Mutating a minibinder against a Halococcus DUF7260 protein

The target is a DUF7260 domain-containing protein from Halococcus: MTVETHIRQAIDRVHEEQAAIDGKQAAYRRFVTGVEGVAVETPTGQRGGLRTGPAATVAASSSGGSNSRQQVRERFAETVRPHSTADVDDPETLLETIGVELSEQVAMALAPQNMTGFTANLKQGVLSEAAQRRHELRAMERALDREEASLVAANDAIDELLAWIVDANETALTDCGFEVLRARHERLDGFHDRCGTIAHERQSLLHATTSVDAQVGITQQELVNCLYDGFPVAYPVLSTIVRVKQICDECQRAIRAHLVRRV

The starting design was an 82-residue minibinder: MPPSRLDRFVLLYKAYERNGGTGEASPFFERFRRVRERKAAIDERFKDPGDWLFVLAEALAEEEDPDVAASLIRLLRSLASR

The two are predicted to dock like this:
């Protein structure tokens, strides 16, 4: 007897997402550290921003702000952007990615054509938006950890139930005494109760108020629906429980039918 | 290593909502909207906050195998009778 489940597939998908979220968190840490090292510009009128040679070019770049904003854009491109999009068909520009990840206001302020310098306010705005993203990623990490734990617990319990059923079915009903068959039927009643418990615990997770809702703006249930997009079933745990209960019912009916014939 | 699908979806969904929910070209946004509509309809009908009924009803609505669907209906009735 083989029950095809999608719980292992769901665990694999959660592990993939956990790795991607971890990588993005590390990327944001590197981005924040890089931005903290970028010099804030003070309003100075050194040479009116004219470029008259190598020394003047360095001075103008240091005081003009275009170099600092370029450094921020470059650090974002090196750290965060590879973790934001990998679409091979992607028409998204670097500034569009910054806008999606941080904010449209920050993206416009960092644009090369913007003549505003890299002020203390802009630097704080970049760091503030990055800090918000890090909080959101941590909330997603915690939600993924909870989802993984729920899937693993359900998978282990279901594997136990199925292993027992497979082992029991290797002995023909005609080779089992009455008390053995009665004990099996009673054990299968217990499996129905365990399936109900697993379903209830799963529901409690999906409907729990969590930091994902408050910090990311989606419910835990919506997060889970996104995770399993493209799966053959929308609810890998619940659909498996339905199949296990069917198998338990079939086994119990076979036992009862056999016991009636034995009399 | 591919980027997070979850984080990318959330960022784009937030942008979609900020734009008033227009431009529904993305299959992800359409499916996501359908799930929200079903959840709202179930919540209105079932007021129990510990509602395994919601998840069972969503599973039933998406199930195409008639034998699995019949089993989901029986399970839903058994749990709802409590």

The site was mostly helical. The binder's first helix lay against target M140, L223 and C226, beside charged E17, K24 and R133. Its second helix faced target E222 and D229, while its third and fourth reached toward Q203, Y235, L238 and V242.

All structures and outcomes here are a prediction model's reading of the interface, not laboratory measurements. Each mutant changed the binder and was compared with the template, the best design up to that point.

M1E/D7N was predicted to be neutral. The binder's N-terminal residue left target A19 and A20. In the first helix, N7 traded aspartate's salt bridges with target K24 and R133 for a hydrogen bond to K24. It also removed a negative charge near target E101, which may have offset the loss.

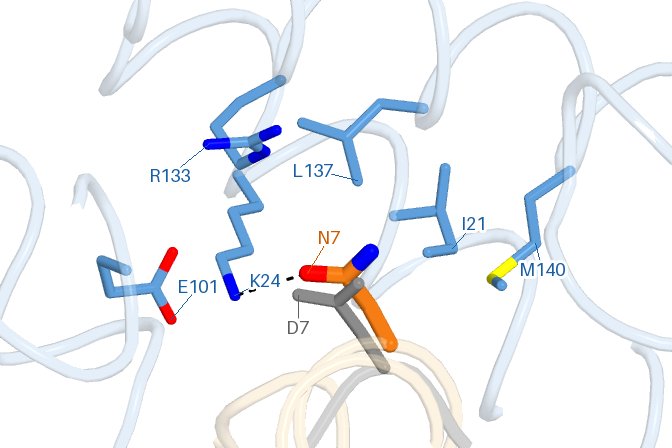
D7N near target K24, E101 and R133, with the old side chain gray, the new one orange and target residues blue. Each close-up shows one of several predicted models, with close polar atoms joined by dashes; a bond that most other predictions lack is treated as absent in the text.

L6I/V55T came out level in the prediction. I6 kept leucine's contacts with target E17, M140 and L223, and exchanged C226 for L144 and L227. In the third helix, polar T55 lost target L238 but hydrogen-bonded to Q203 and Q221.

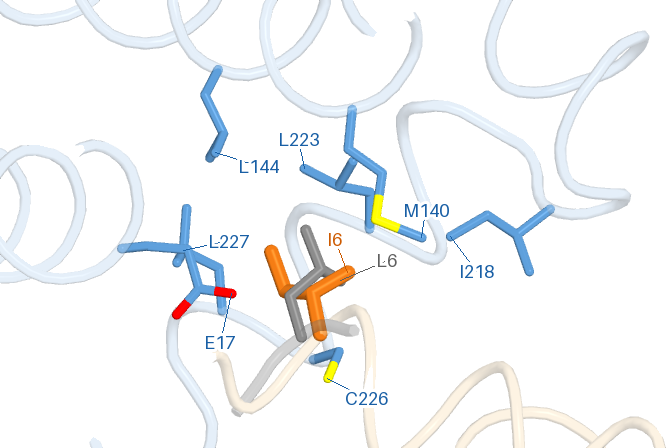
L6I among target M140, L144, L223 and L227.

V55I/D67E was also computed to be neutral. The larger I55 reached target L206 and H207 while leaving Q203, and position 67 only grazed target Q246 with either acid. The starting design remained the template.

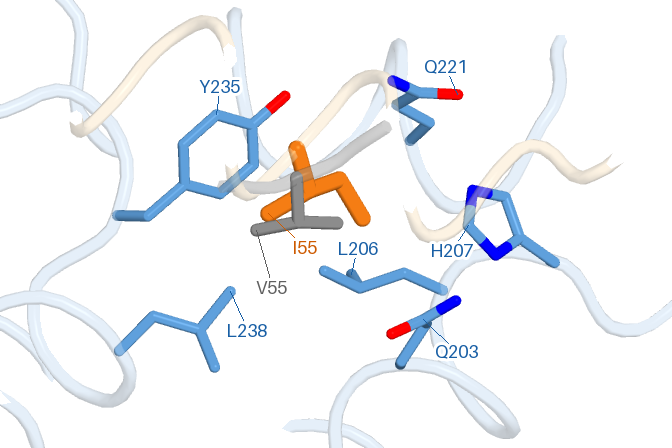
V55I near target Q203, L206, H207 and Y235.

R36Y was predicted to be strongly deleterious. In the second helix, R36 had formed a salt bridge with target E222, which an uncharged tyrosine cannot replace. The model could not place this mutant reliably, suggesting that the arginine helped anchor the binder.

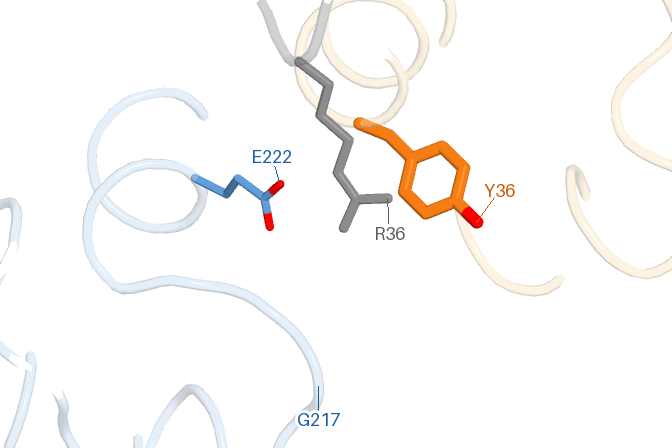
R36Y near target G217 and E222, with the mutant laid onto the template's pose.

L6I/F32M/W52F/D67A was predicted to boost binding and became the template. I6 again reached target L144 and L227. Flexible M32 lay along target N225, C226 and D229, whereas phenylalanine had touched E222. F52, smaller than tryptophan, made backbone hydrogen bonds to target Q203 and H207, and A67 stayed peripheral. No single mutation can take the credit, and L6I had already appeared in a neutral pair.

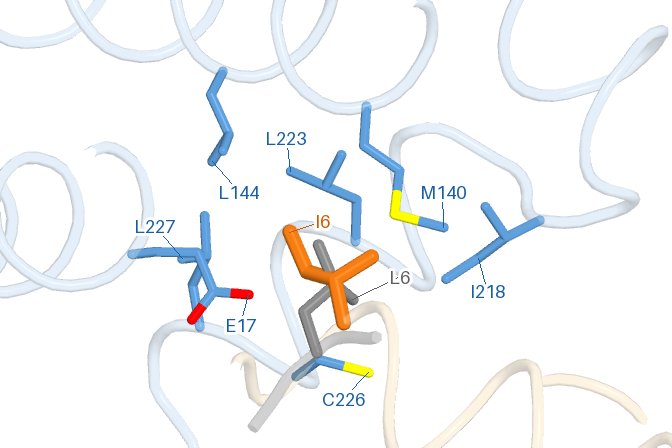
L6I beside target E17, M140, L144 and L227.

F28Q/D51G made no appreciable difference to the prediction and was not kept. F28 had only brushed target C226 and D229, and Q28 found no lasting partner. G51, in a loop, lost its packing on target H207 but kept the hydrogen bond, which came from its backbone and needed no side chain.

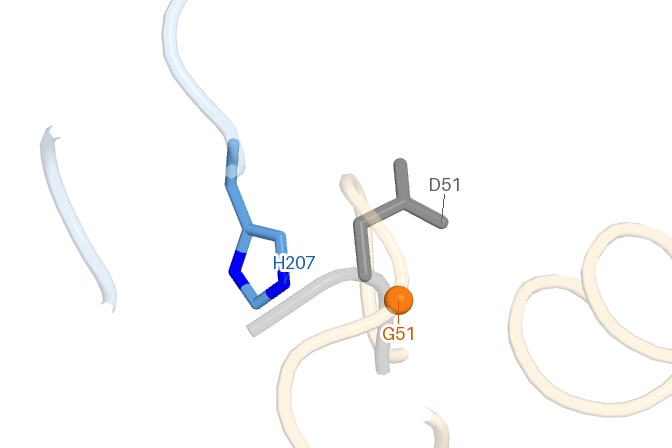
D51G beside target H207.

D7Y came out behind in the prediction. Tyrosine spread across target K24, E136, L137, M140 and V216 and hydrogen-bonded to E136, but the salt bridges vanished. Since uncharged asparagine had been tolerated in a pair, bulk was the likelier problem. Consistent with that, binder R5 lost its backbone hydrogen bond to target E17.

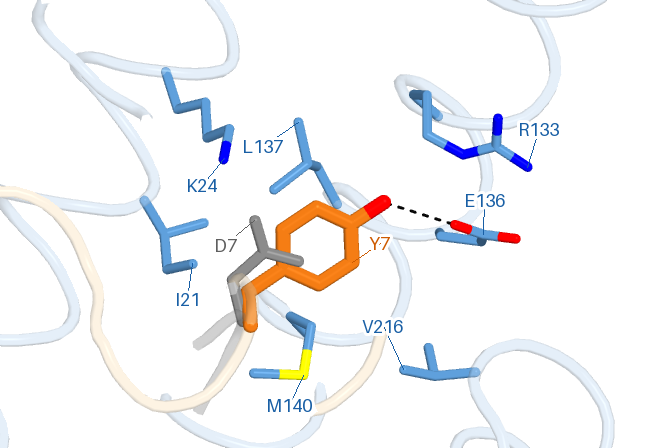
D7Y near target K24, R133, E136 and M140.

I6W/R8L was computed to be highly unfavorable, and no dependable pose emerged. I6 had nestled among target M140, L144, L223 and L227, probably too tight a space for tryptophan. R8 had rested on target T85, and its replacement may also have contributed.

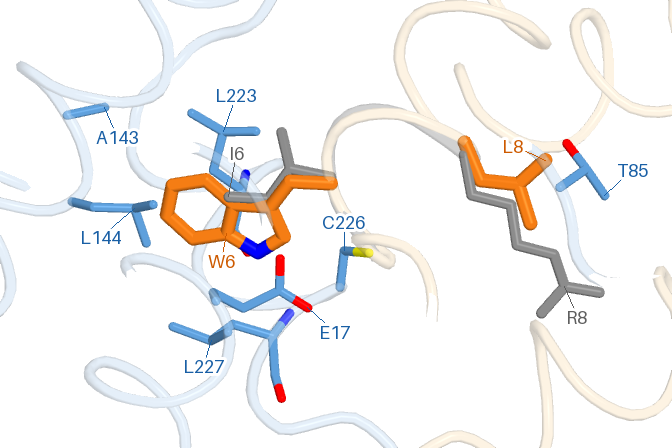
I6W/R8L near target T85, L144, L223 and L227.

D7S/V35R was predicted to be beneficial and became the template. Little S7 gave up the salt bridges but hydrogen-bonded to target K24, still touched M140, and put no charge near E101. R35 packed against target N225, as valine had. Its positive charge may have suited a region bearing target E222 and D229, though the two mutations were not tested separately.

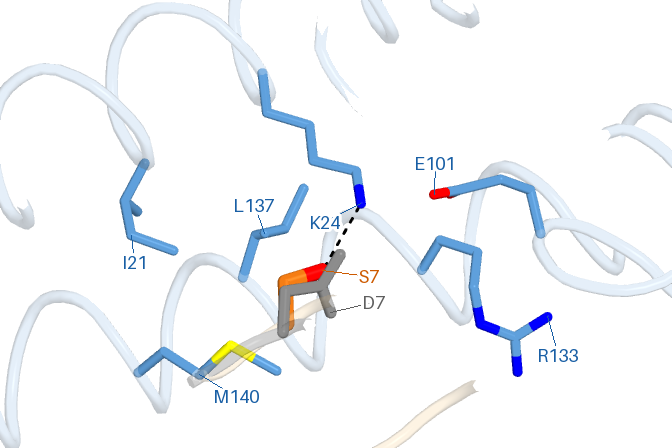
D7S near target K24, E101, R133 and M140.

N19H/V55T was predicted to diminish binding. Position 19 went from no persistent contact to skimming target E104. T55 hydrogen-bonded to target Q203 but lost packing against it and L206. V55T had earlier been part of a neutral pair, so the cost could have come from histidine or from the changed template.

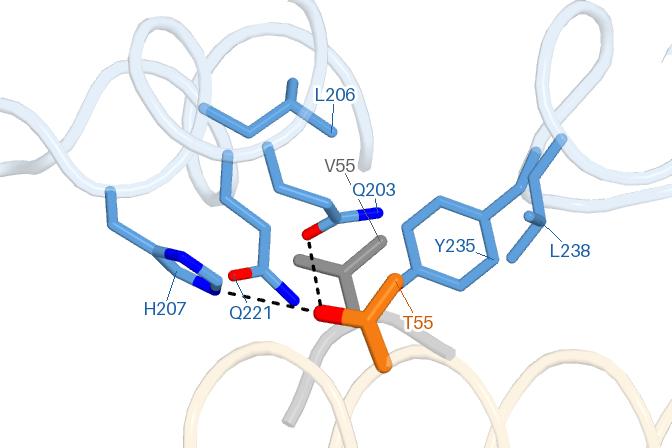
V55T near target Q203, L206, Y235 and L238.

The prediction for S71L was unfavorable. In the fourth helix, leucine kept serine's contact with target V242 and added Q246, but far away, binder M32 lost target N225 and C226. The larger side chain may have nudged the binder out of register.

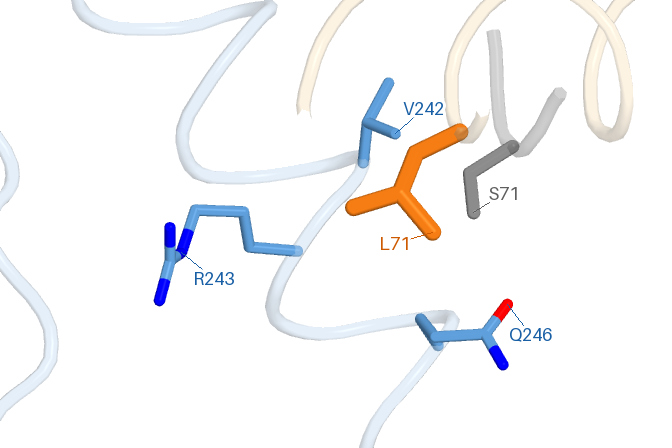
S71L beside target V242, R243 and Q246.

R36Q was predicted to be deleterious. Arginine had paired with target E222 and hydrogen-bonded to the backbone of G217. Glutamine bonded to target N225 instead, and the binder shifted. Together with R36Y, this suggested that the position needed arginine's reach and charge.

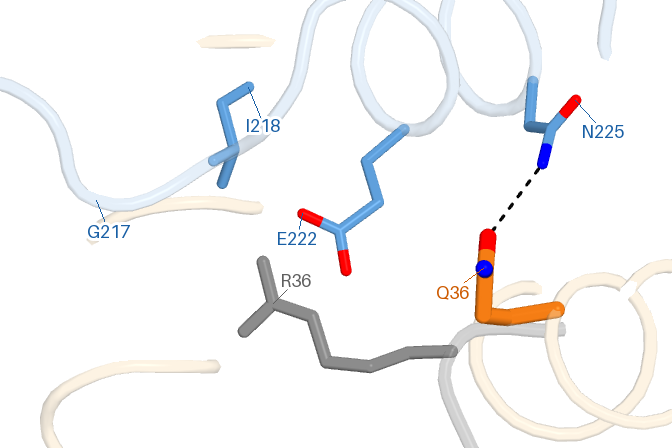
R36Q near target G217, E222 and N225.

A59V came out ahead in the prediction and was carried forward. Both side chains made only glancing contact with target Y235 from the third helix, so local contacts did not explain the gain. Elsewhere, binder R35 gained a salt bridge with target D229 and binder L72 reached target L238, perhaps reflecting a small adjustment in fit.

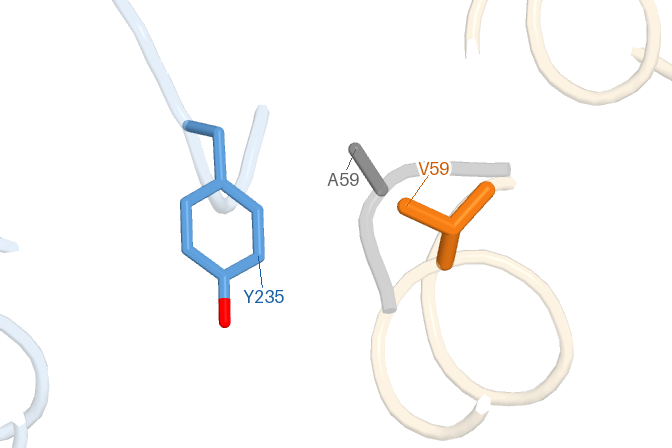
A59V beside target Y235.

S7D/D51G was computed to be favorable and became the template. Restoring aspartate brought back the salt bridges with target K24 and R133, while G51 gave up packing on target H207. Both S7 and D7 had now featured in winning pairs, and D51G in a neutral one, so their value probably depended on the accompanying residues.

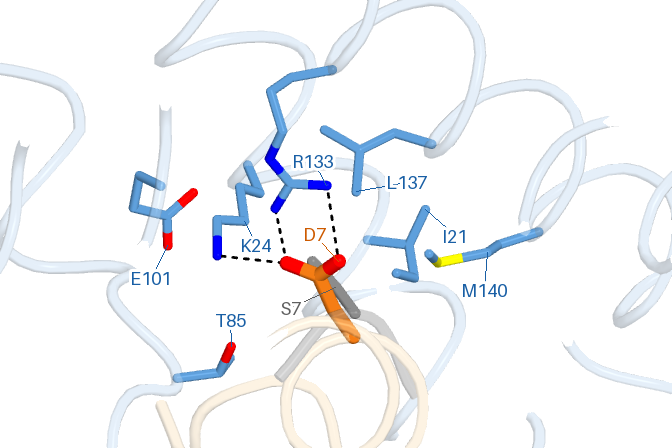
S7D near target K24, E101, R133 and M140.

S71L/L75S fell behind in the prediction. L71 packed on target K245 and Q246, losing serine's hydrogen bond to Q246. In the same helix, L75 had covered target L238, I241, V242 and K245, a largely nonpolar patch that S75 no longer held. That plausibly hurt, although S71L had been unfavorable by itself.

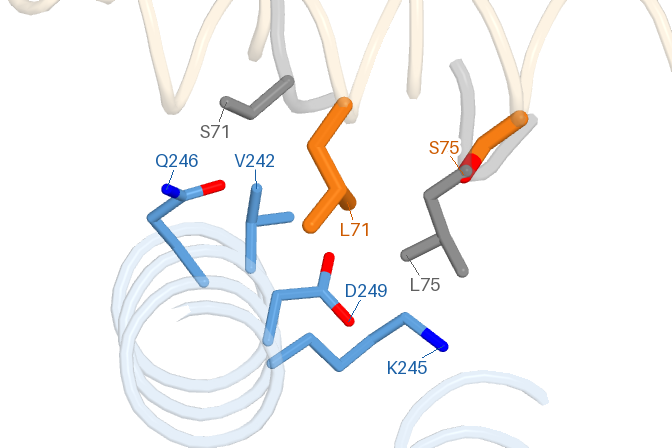
S71L/L75S near target V242, K245 and Q246, with the old binder laid onto the new pose.

R31K was predicted to weaken binding. In the second helix, R31 had formed a salt bridge with target D229, whereas lysine made no stable contact and the binder moved. Charge alone seemed insufficient without arginine's longer reach and forked tip.

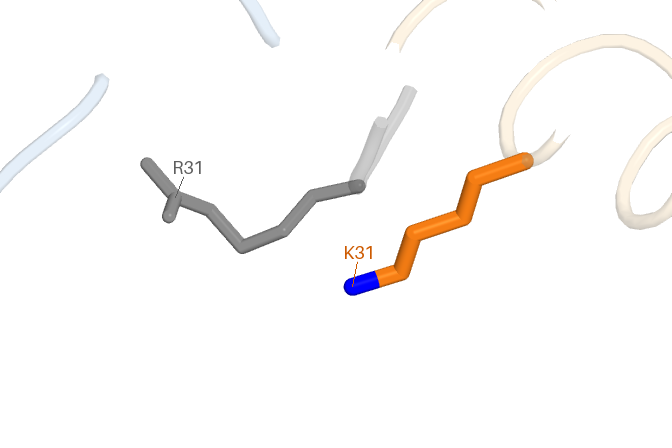
R31K, with the old binder laid onto the new pose and no target residue close enough to draw.

R5K/L75V was predicted to diminish binding sharply. In the first helix, K5 kept arginine's contacts and added hydrogen bonds to the backbone of target C226 and D229. The shorter V75 lost the patch around target L238 and V242, and the pose shifted. Position 75 was the likelier culprit, although it was never mutated alone.

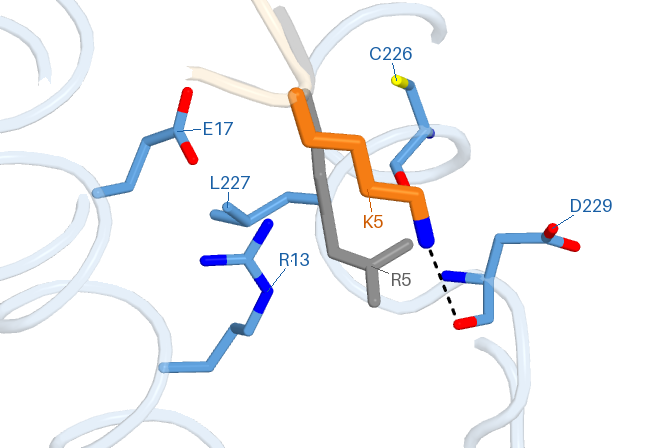
R5K near target R13, E17, C226 and D229.

The best design was the template established by S7D/D51G. It carried L6I/F32M/V35R/D51G/W52F/A59V/D67A relative to the start and came out far ahead of it in the prediction, with a confidently modelled interface.

Its sequence was: MPPSRIDRFVLLYKAYERNGGTGEASPFFERMRRRRERKAAIDERFKDPGGFLFVLAEVLAEEEDPAVAASLIRLLRSLASR

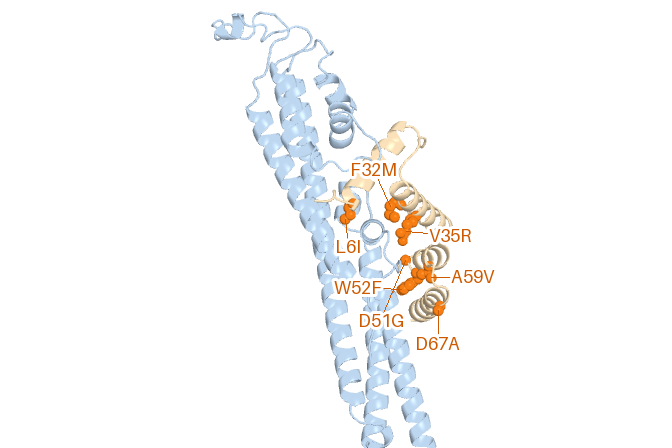
The final complex, with the target pale blue, the binder pale orange and side chains that differ from the start as orange spheres.

For this target, the predictions favor medium-sized nonpolar side chains at two patches: binder I6 and V10 around target M140, and binder L72 and L75 over target L238 and V242. Along the second helix, they favor binder R31 opposite target D229 and R36 opposite E222, with M32 and R35 packed between them. Binder position 7 accommodates a compact polar or acidic residue near target K24 and R133, while valine at 59 and serine at 71 are preferred to the alternatives tried. They argue against large aromatics at binder positions 6 and 7, leucine at 71, shortening L75, and replacing R31 or R36, even, at position 31, with another positive residue.